Designing a minibinder against a Clan AA aspartic protease

Our target is a Clan AA aspartic protease from Methylococcales, or possibly one domain of it: MKFKRTRLNQYLVLCLLMFNHNCLADEVALIDRNGVYMTPITLNDSIVVTGILDTGASEMFIPFNVIASLIQTGAITTKDILTEGVYTLADGTTKSRERVNIAKIMIGNTTFNNISAIVGANNSNVLIGQSLLKNINYSIDNKKKLLITSMTDEILSTN

We start from this 83-residue minibinder: MSLKEEVVEFMLDLLEEYKEDPSSKGVLAPDAINYVKVLESNGKVSEEELAGYKELFLKLIAVEFENEDPEEIIKEVKEKLEE

Backbone model:
């Protein structure tokens, strides 16, 4: 009677596939360039760029030439070009920064909607900063080089 | 001629080129991108000034792809001289 082993293997494979769908966690592969972690992100379903994971940056940064390319594809219009934001620094001085709205950013299987980004210098790095990352729980597995993410509402709702 | 006057003149020259052939697409963006690179390397342009210029250059690029009347952005560019 060898039929039961084949059926059991089929059920185990099916359960593993269904179990993956029930997980709220996502694993995003990181490219390690001398301790700088990078990952591809998709902007407005239009352009894929490599962003630096920068937990020390308060804002999302996107270089001028990438924003110009998004305009050329029609993914960004004049309505997405925001007025300059003014910041007051600790010493009382102010700074202005130009901003754009990005309707959709995808990292791994996670989608972020309506993210304000600071327009960086041409050919500078895309920075994946805290204004984006604050919307998820995340950890970094340095051995496996993974950004491990989960949705925040379940974890934070216990408080 | 001041740097601001040079930047404004460059923007107005691009917009005039667009007005002469508005059916062309993708002509203005390379020039705008390259000029922004020049401004970024200038060393004498403050971050605040550069942010203002980059906002205007993005609007200028967008006029070409949205088939907009350029007169509103021309007005904005000229108003920059008054700041």
């Amino acid at each position: 009677m060898k039929f039961k082993r084949t059926r059991l293997n089929q059920y185990l494979v099916l359960c593993l596939l269904m179990f993956n769908h029930n997980c709220l966690a996502d694993e995003v592969a990181l490219i390690d360039r001398n301790g700088v972690y990078m990952t591809p992100i998709t902007l407005n379903d239009s352009i894929v760029v490599t962003g630096i994971l920068d937990t020390g940056a308060s804002e999302m940064f996107i270089p001028f030439n990438v924003i110009a390319s998004l305009i050329q594809t029609g993914a960004i219009t004049t309505k997405d070009i925001l007025t300059e934001g003014v910041y007051t620094l600790a010493d009382g001085t102010t700074k202005s920064r130009e901003r754009v709205n990005i309707a959709k950013i995808m990292i791994g299987n996670t989608t972020f909607n309506n993210i304000s980004a600071i327009v960086g210098a041409n050919n500078s790095n895309v920075l994946i900063g805290q204004s984006l990352l604050k919307n998820i729980n995340y950890s970094i597995d340095n051995k496996k080089k993974l950004l491990i993410t989960s949705m925040t509402d379940e974890i934070l709702s216990t408080n | 001629m001041s740097l601001k006057e040079e930047v404004v003149e460059f923007m107005l020259d691009l917009l005039e080129e667009y007005k002469e052939d508005p059916s062309s697409k993708g002509v203005l963006a390379p020039d705008a991108i390259n000029y922004v690179k020049v401004l970024e390397s200038n060393g004498k342009v403050s971050e605040e000034e550069l942010a203002g210029y980059k906002e205007l250059f993005l609007k200028l690029i967008a006029v070409e792809f949205e088939n907009e009347d350029p007169e509103e952005i021309i007005k904005e560019v000229k108003e920059k001289l008054e700041e």

Every structure and binding effect here is inferred by computation rather than observed.

1. V36Q/E48Q probably leaves the binder holding the target far less tightly than our baseline, the best design so far, which here is the starting one. Binder V36, on helix 2, rests against target F64, and binder E48, on helix 3, against target S96. The variant has no reliable bound structure. A polar amide may be a poor partner for the phenylalanine ring, but we can't separate the two substitutions. We keep neither.

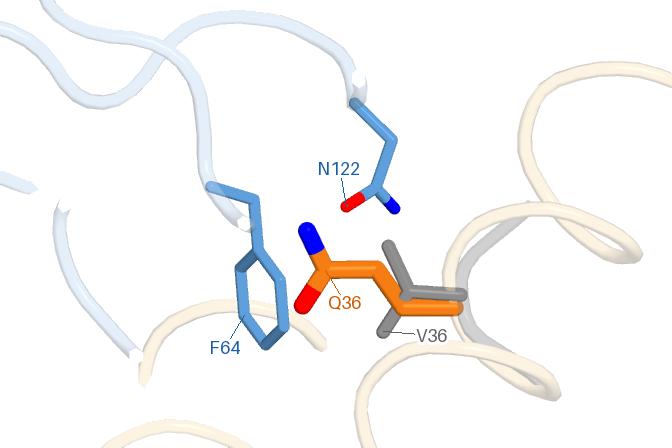
V36Q overlaid on the earlier design's pose near target F64 and N122, with the old side chain gray, the new one orange and target residues blue. Here and below, any dashes link polar atoms that lie close in one sampled model; some don't hold up in repeat predictions, and the text doesn't count them.

2. Here's the takeaway for E55D: predicted binding deteriorates sharply. Binder E55, on helix 3, touches target E98 and lies near the like charge of target E84. Aspartate keeps that negative charge on a shorter arm, perhaps with less freedom to turn away from acidic neighbors. With no dependable placement for the variant, that remains a guess. The baseline stands.

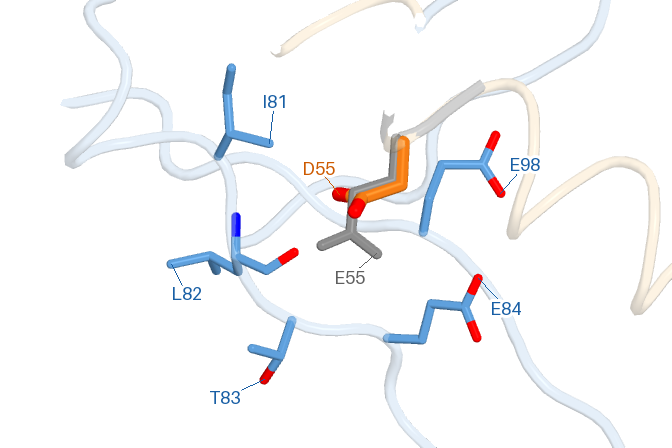
E55D superimposed on the earlier pose, with target L82, T83, E84 and E98.

3. One would expect the I33V/K37E variant, compared with the baseline, to bind more tightly. Both positions are on helix 2. The smaller valine keeps the contact with target F64 and the backbone hydrogen bond to target N122, and trades target A68 for N65. Binder residue 37 only grazes target N122 and N123 with either charge, while binder E40 loses its hydrogen bond to the N122 side chain. These contacts don't readily explain the gain. We carry both substitutions forward.

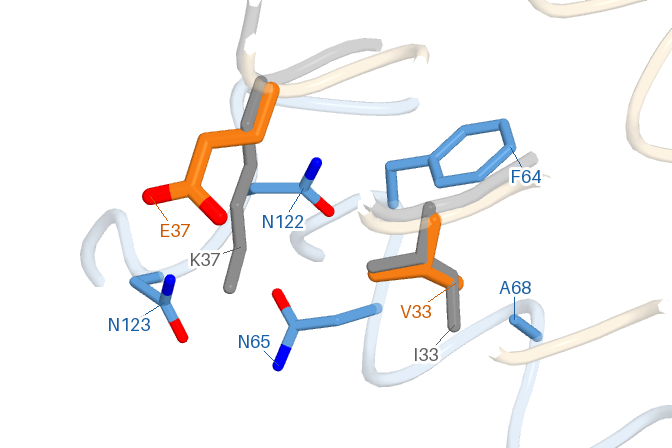
I33V/K37E beside target F64, N65, A68, N122 and N123.

4. L58I/I61Y is predicted to leave the binder with a much looser hold. On helix 3, binder L58 nestles among target F64, I67, I71 and I81, and binder I61 shares F64 and I71. This hydrophobic patch may not accommodate branching nearer the backbone, a bulky tyrosine, or both. The variant can't be placed with confidence, and we drop it.

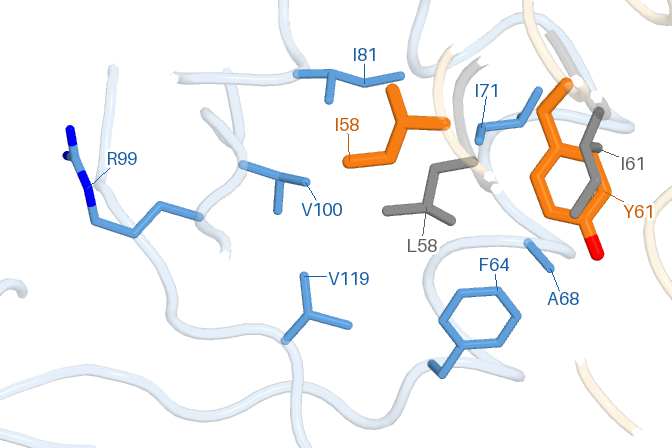
L58I/I61Y laid onto the earlier pose, among target F64, A68, I71 and I81.

5. For E37Q/A62S/E66S, the takeaway is that modelled binding deteriorates. Binder E66, on helix 3, lies against target T77 and T78 and hydrogen-bonds to the backbone and side chain of T78; serine hardly reaches. The binder's new S62 makes its own hydrogen bond to T78, and its residue 37 stays peripheral. The new bond plausibly fails to make up for the glutamate, and we keep the baseline.

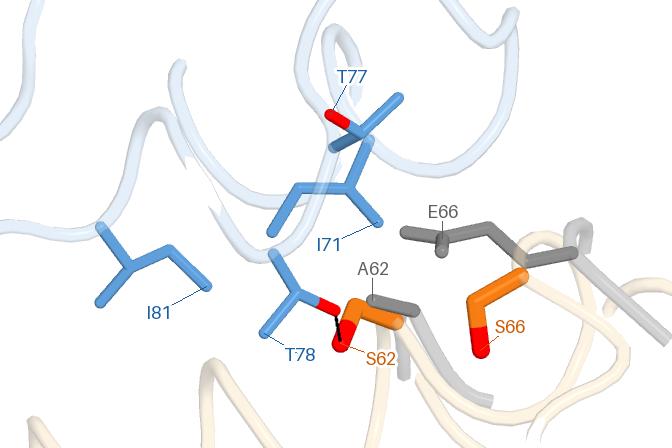
A62S/E66S with target I71, T77, T78 and I81.

6. We would expect the E55R variant to bind more tightly than the baseline. The binder's glutamate sits near another negative charge, target E84. Arginine removes that pairing, hydrogen-bonds to the backbone of target L82 and leans on target T83. Binder E40 also regains its bond to the side chain of target N122. Taken with the aspartate in step 2, this suggests that the loop prefers a long, positive hydrogen-bond donor to an acid. E55R joins the baseline.

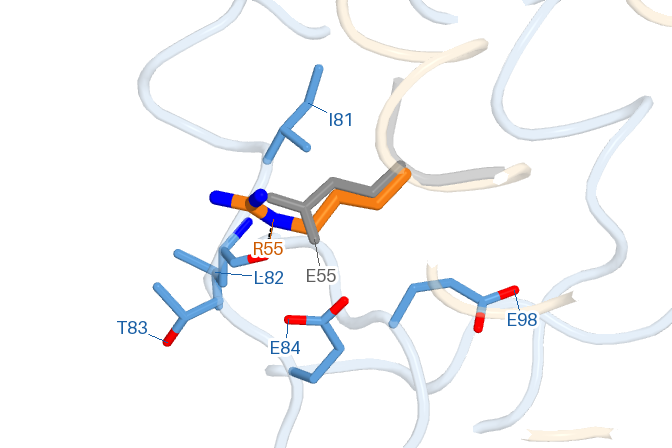
E55R alongside target I81, L82, T83, E84 and E98.

7. K54Q/L58Y probably leaves the modelled complex far weaker. Binder K54, on helix 3, touches target F64 and forms a salt bridge with target E98; glutamine keeps only the F64 contact. Tyrosine retains the leucine's hydrophobic partners and extends to E98. Elsewhere, binder R55 trades its bond to target L82 for a bridge to E98, and binder F57 leaves F64. The larger ring may be unsettling its neighbors, though losing the lysine could matter too. Neither substitution stays.

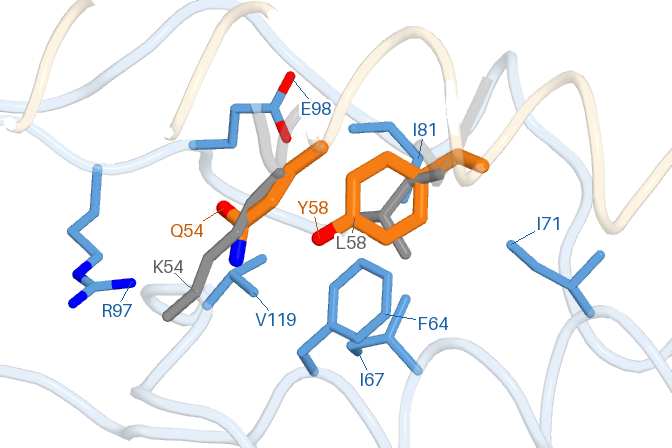
K54Q/L58Y with target F64, I67, I71, I81 and E98.

8. Here's the takeaway for E40R/K59E: computed binding falls steeply. Binder E40, on helix 2, fits against target A121 and N122, hydrogen-bonding to the backbone and side chain of N122. Arginine, a donor where glutamate is an acceptor, finds no lasting contact. Binder residue 59 still touches target I81 after its charge reversal. The lost loop contacts are the likelier cause, although this pair can't prove it. We discard both.

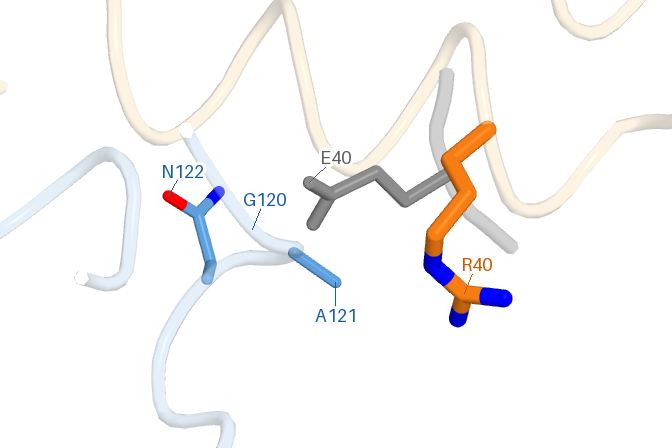
E40R next to target G120, A121 and N122.

9. One would expect E47Q/L58V/E66L to bind far more weakly than the baseline. These substitutions span helix 3. They remove the charge that pairs binder E47 with target K95 and R97, shorten the leucine in the hydrophobic patch, and take away the carboxylate that bonds to target T78. Any of these could hurt, and no trustworthy bound arrangement emerges to help us choose. The baseline is unchanged.

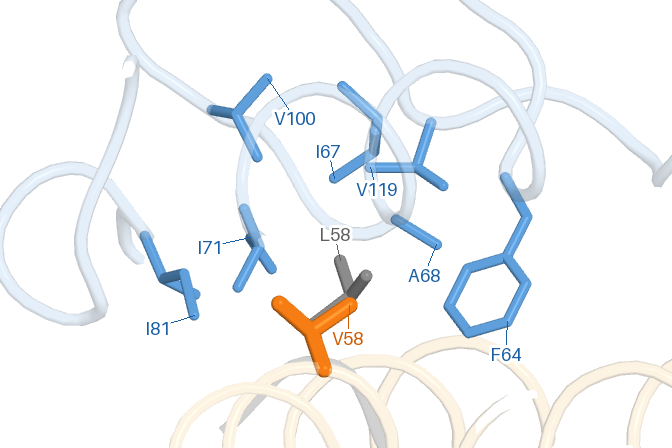
L58V amid target F64, I67, I71, I81 and V119.

10. K54R/L58K is likewise expected to leave the binder much less tightly bound. Arginine preserves the charge that binder K54 offers target E98, but in a broader group. Lysine brings a charge to where binder L58 meets the target's phenylalanine and isoleucines. Burying a charge is usually costly, so I suspect L58K, though it isn't tested alone and the variant's placement is uncertain. We set both aside.

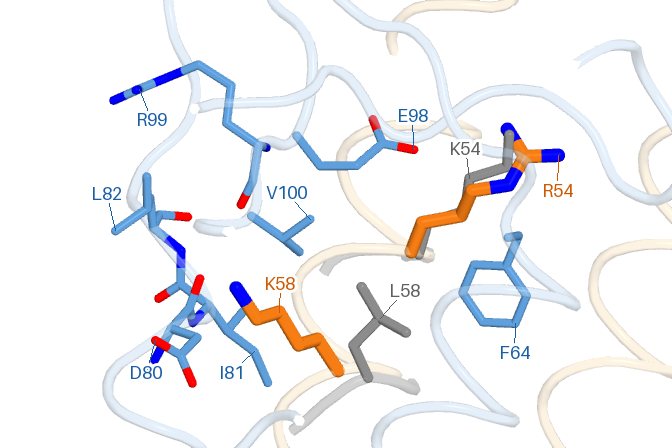
K54R/L58K overlaid on the earlier pose, near target F64, I81, E98 and V100.

11. The takeaway for V27E/E64M/P70V is that predicted binding improves. These binder positions lie on helices 2, 3 and 4, respectively, and none holds a steady contact with the target before or after. New contacts appear elsewhere: binder E37 with target N122, binder L58 with target V119, and binder A62 with target I71. The helices may be settling a little differently, but the contacts don't tell us why, or which substitution matters. All three enter the baseline.

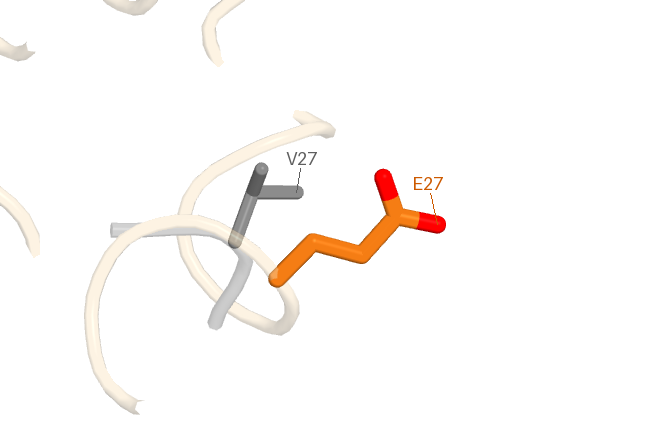
V27E on the binder, with no target residue near enough to draw.

12. K54Y probably leaves the binder holding on about as tightly in the model. The lysine's salt bridge to target E98 and its hydrogen bond to the backbone of target G120 both go. Tyrosine stays against target F64 and adds V119, while binder R55 shifts from target L82 and T83 toward E98. Aromatic packing may roughly offset the lost polar contacts. With no clear gain, we keep lysine.

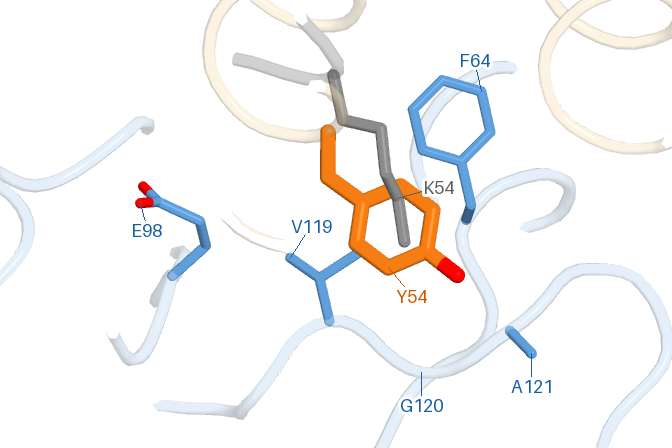
K54Y with target F64, E98, V119, G120 and A121.

13. Compared with the baseline, E37R/L58Y/V63I would be expected to bind far more weakly. Binder R37 only skims target N122, where glutamate rests against it, and binder residue 63 remains at the fringe of target T78. Tyrosine again reaches target E98, this time giving up target I81, and binder K54 loses its salt bridge. Both variants containing L58Y fare badly, which suggests a poor fit for the ring without isolating it. Nothing carries forward.

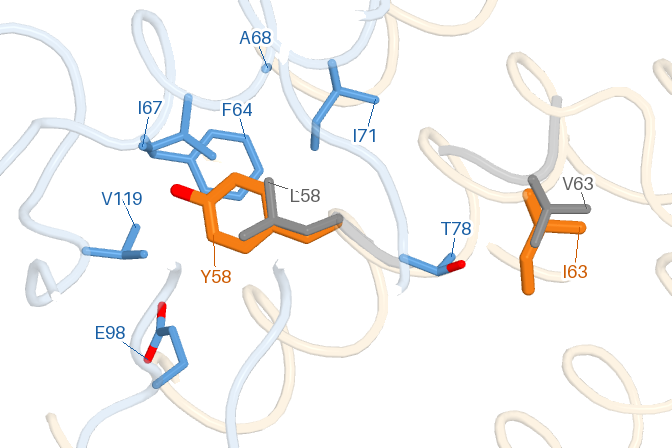
L58Y/V63I near target F64, I67, I71, T78, E98 and V119.

14. Here's the takeaway for E47Q/K59W: binding is predicted to deteriorate. Binder E47 forms salt bridges with K95 and R97 on a target strand. Glutamine is similar in size but neutral, and it makes no stable contact, so charge seems important here. Tryptophan, despite its bulk, merely brushes target T78 and I81, whereas binder K59 lies along I81. Either loss could contribute, and we stay with the baseline.

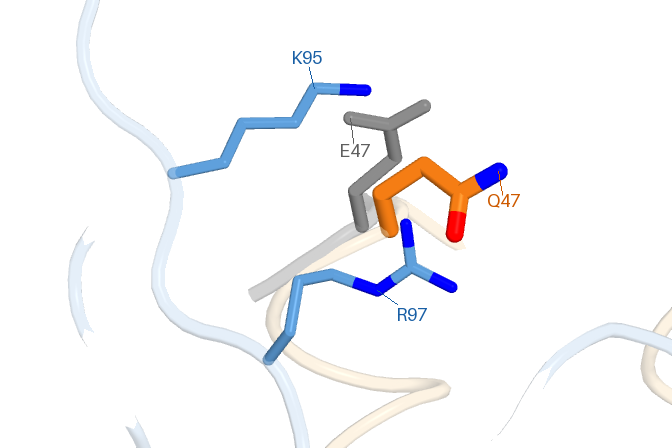
E47Q with target K95 and R97.

15. One would expect the E37V variant to bind about as tightly as the baseline. Valine touches target N122 just as glutamate does, although binder V33 loses its backbone hydrogen bond to that residue. A negative charge therefore seems dispensable at this edge of the interface. We retain the binder's E37.

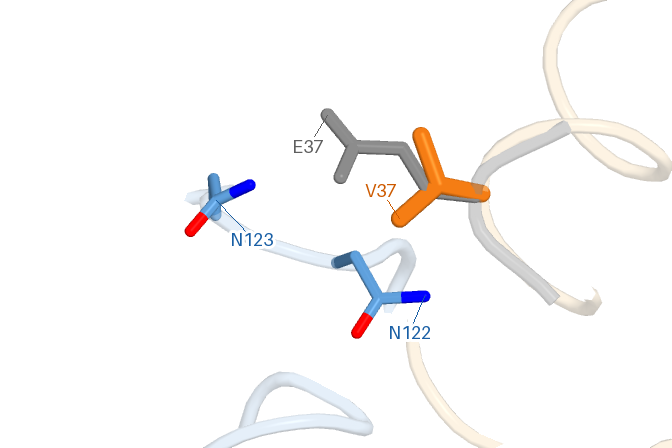
E37V beside target N122 and N123.

16. E40V/E66H is predicted to leave the binder less tightly attached. Valine loses the glutamate's hold on target A121 and N122. Histidine gives up the bonds to target T78, but finds the backbones of target I71 and I76, while binder E68 picks up the T78 backbone. Because that end of the interface finds replacements, the loss at binder position 40 looks the more plausible cause, though we can't be sure. We adopt neither substitution.

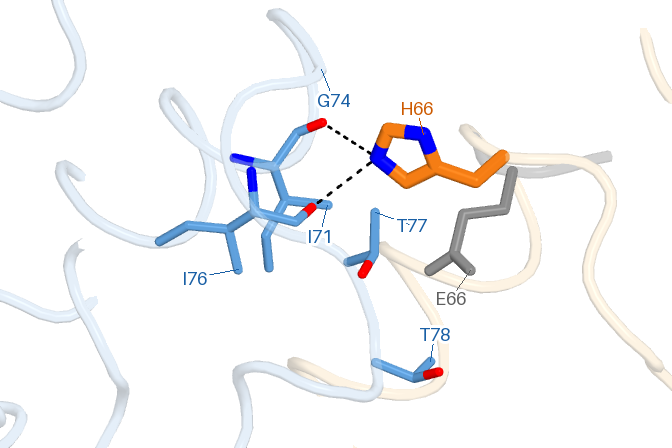
E66H among target I71, G74, I76, T77 and T78.

17. For V33E/V36K/K54F, the takeaway is a large drop in predicted binding. All three original side chains touch target F64. Afterward binder E33 still does, but binder K36 instead forms a salt bridge with target E98, and binder F54 lies against E98 without the lysine's polar bonds. Binder E40 also lets go of target A121 and N122. A new salt bridge apparently can't repay the disruption around the ring and the loop. The baseline holds.

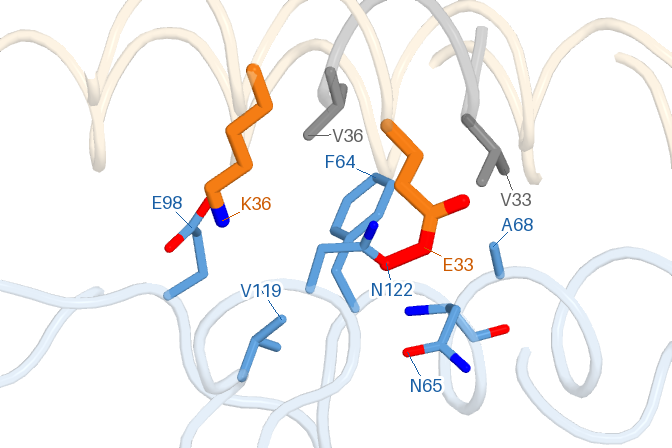
V33E/V36K with target F64, N65, E98 and N122.

18. We would expect E40K/F65L to bind much more weakly than the baseline. Lysine scarcely meets target A121 and N122, where glutamate is anchored. On helix 3, leucine keeps the phenylalanine's contact with target Q72 and adds I71. Binder K25 and A29 gain backbone hydrogen bonds to Q72, but binder E47 loses its bridge to target K95. Perhaps the binder tips toward one end once its glutamate is gone. We keep neither substitution.

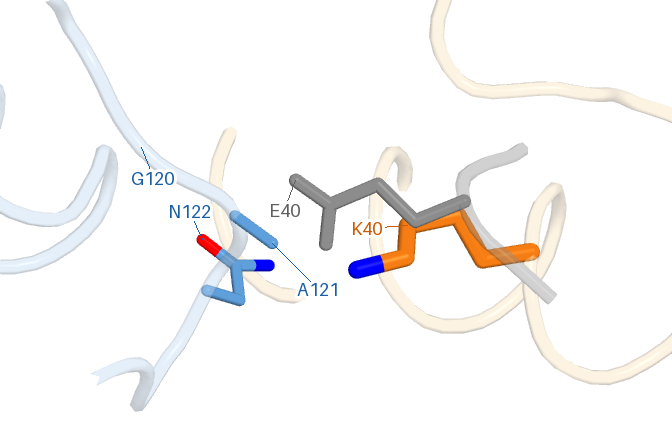
E40K near target G120, A121 and N122.

The best design overall is the baseline from step 11, which carries V27E/I33V/K37E/E55R/E64M/P70V. It has a confidently modelled interface and is predicted to bind far more tightly than the starting design. Here is its sequence: MSLKEEVVEFMLDLLEEYKEDPSSKGELAPDAVNYVEVLESNGKVSEEELAGYKRLFLKLIAVMFENEDVEEIIKEVKEKLEE

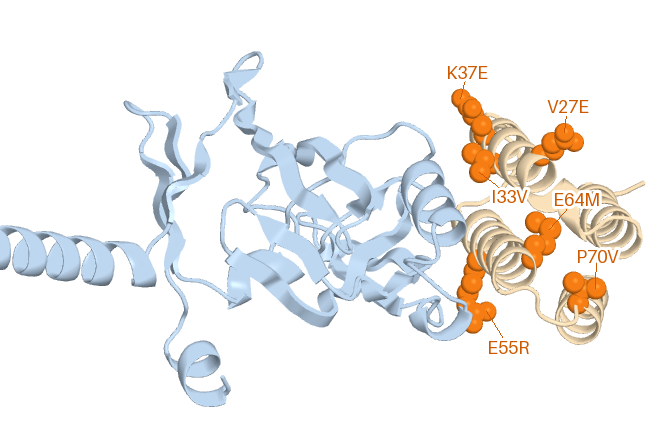
The whole final complex, with the target pale blue, the binder pale orange and side chains that differ from the start as orange spheres.

So what does this target want? At the center, the predictions favor a close hydrophobic fit around target F64, I67, I71 and I81, supplied by binder V33, V36, F57, L58, I61 and A62. Leucine is the safest choice at binder position 58. Every variant replacing it fares far worse, although each also carries other substitutions. Next to this core, binder A29 and F65 cover target Q72.

Around the center, the predictions favor polar side chains matched to their local partners. Binder E40 hydrogen-bonds to target N122, binder E66 to target T78, and binder E47 pairs with target K95 and R97, though the case for these glutamates also rests on combined substitutions. Facing the target's loop from L82 to E84, binder R55 is the one improvement we can assign to a single substitution. Binder position 54 accepts either lysine, which bridges to target E98, or tyrosine, which relies on packing, and binder position 37 takes glutamate or valine about equally.

Finally, the predictions argue against charges or extra bulk in the hydrophobic core, against an acid at binder position 55, and against shortening, neutralizing or reversing the anchoring glutamates. They also suggest that positions away from the interface are worth exploring, even when the contacts can't explain the benefit.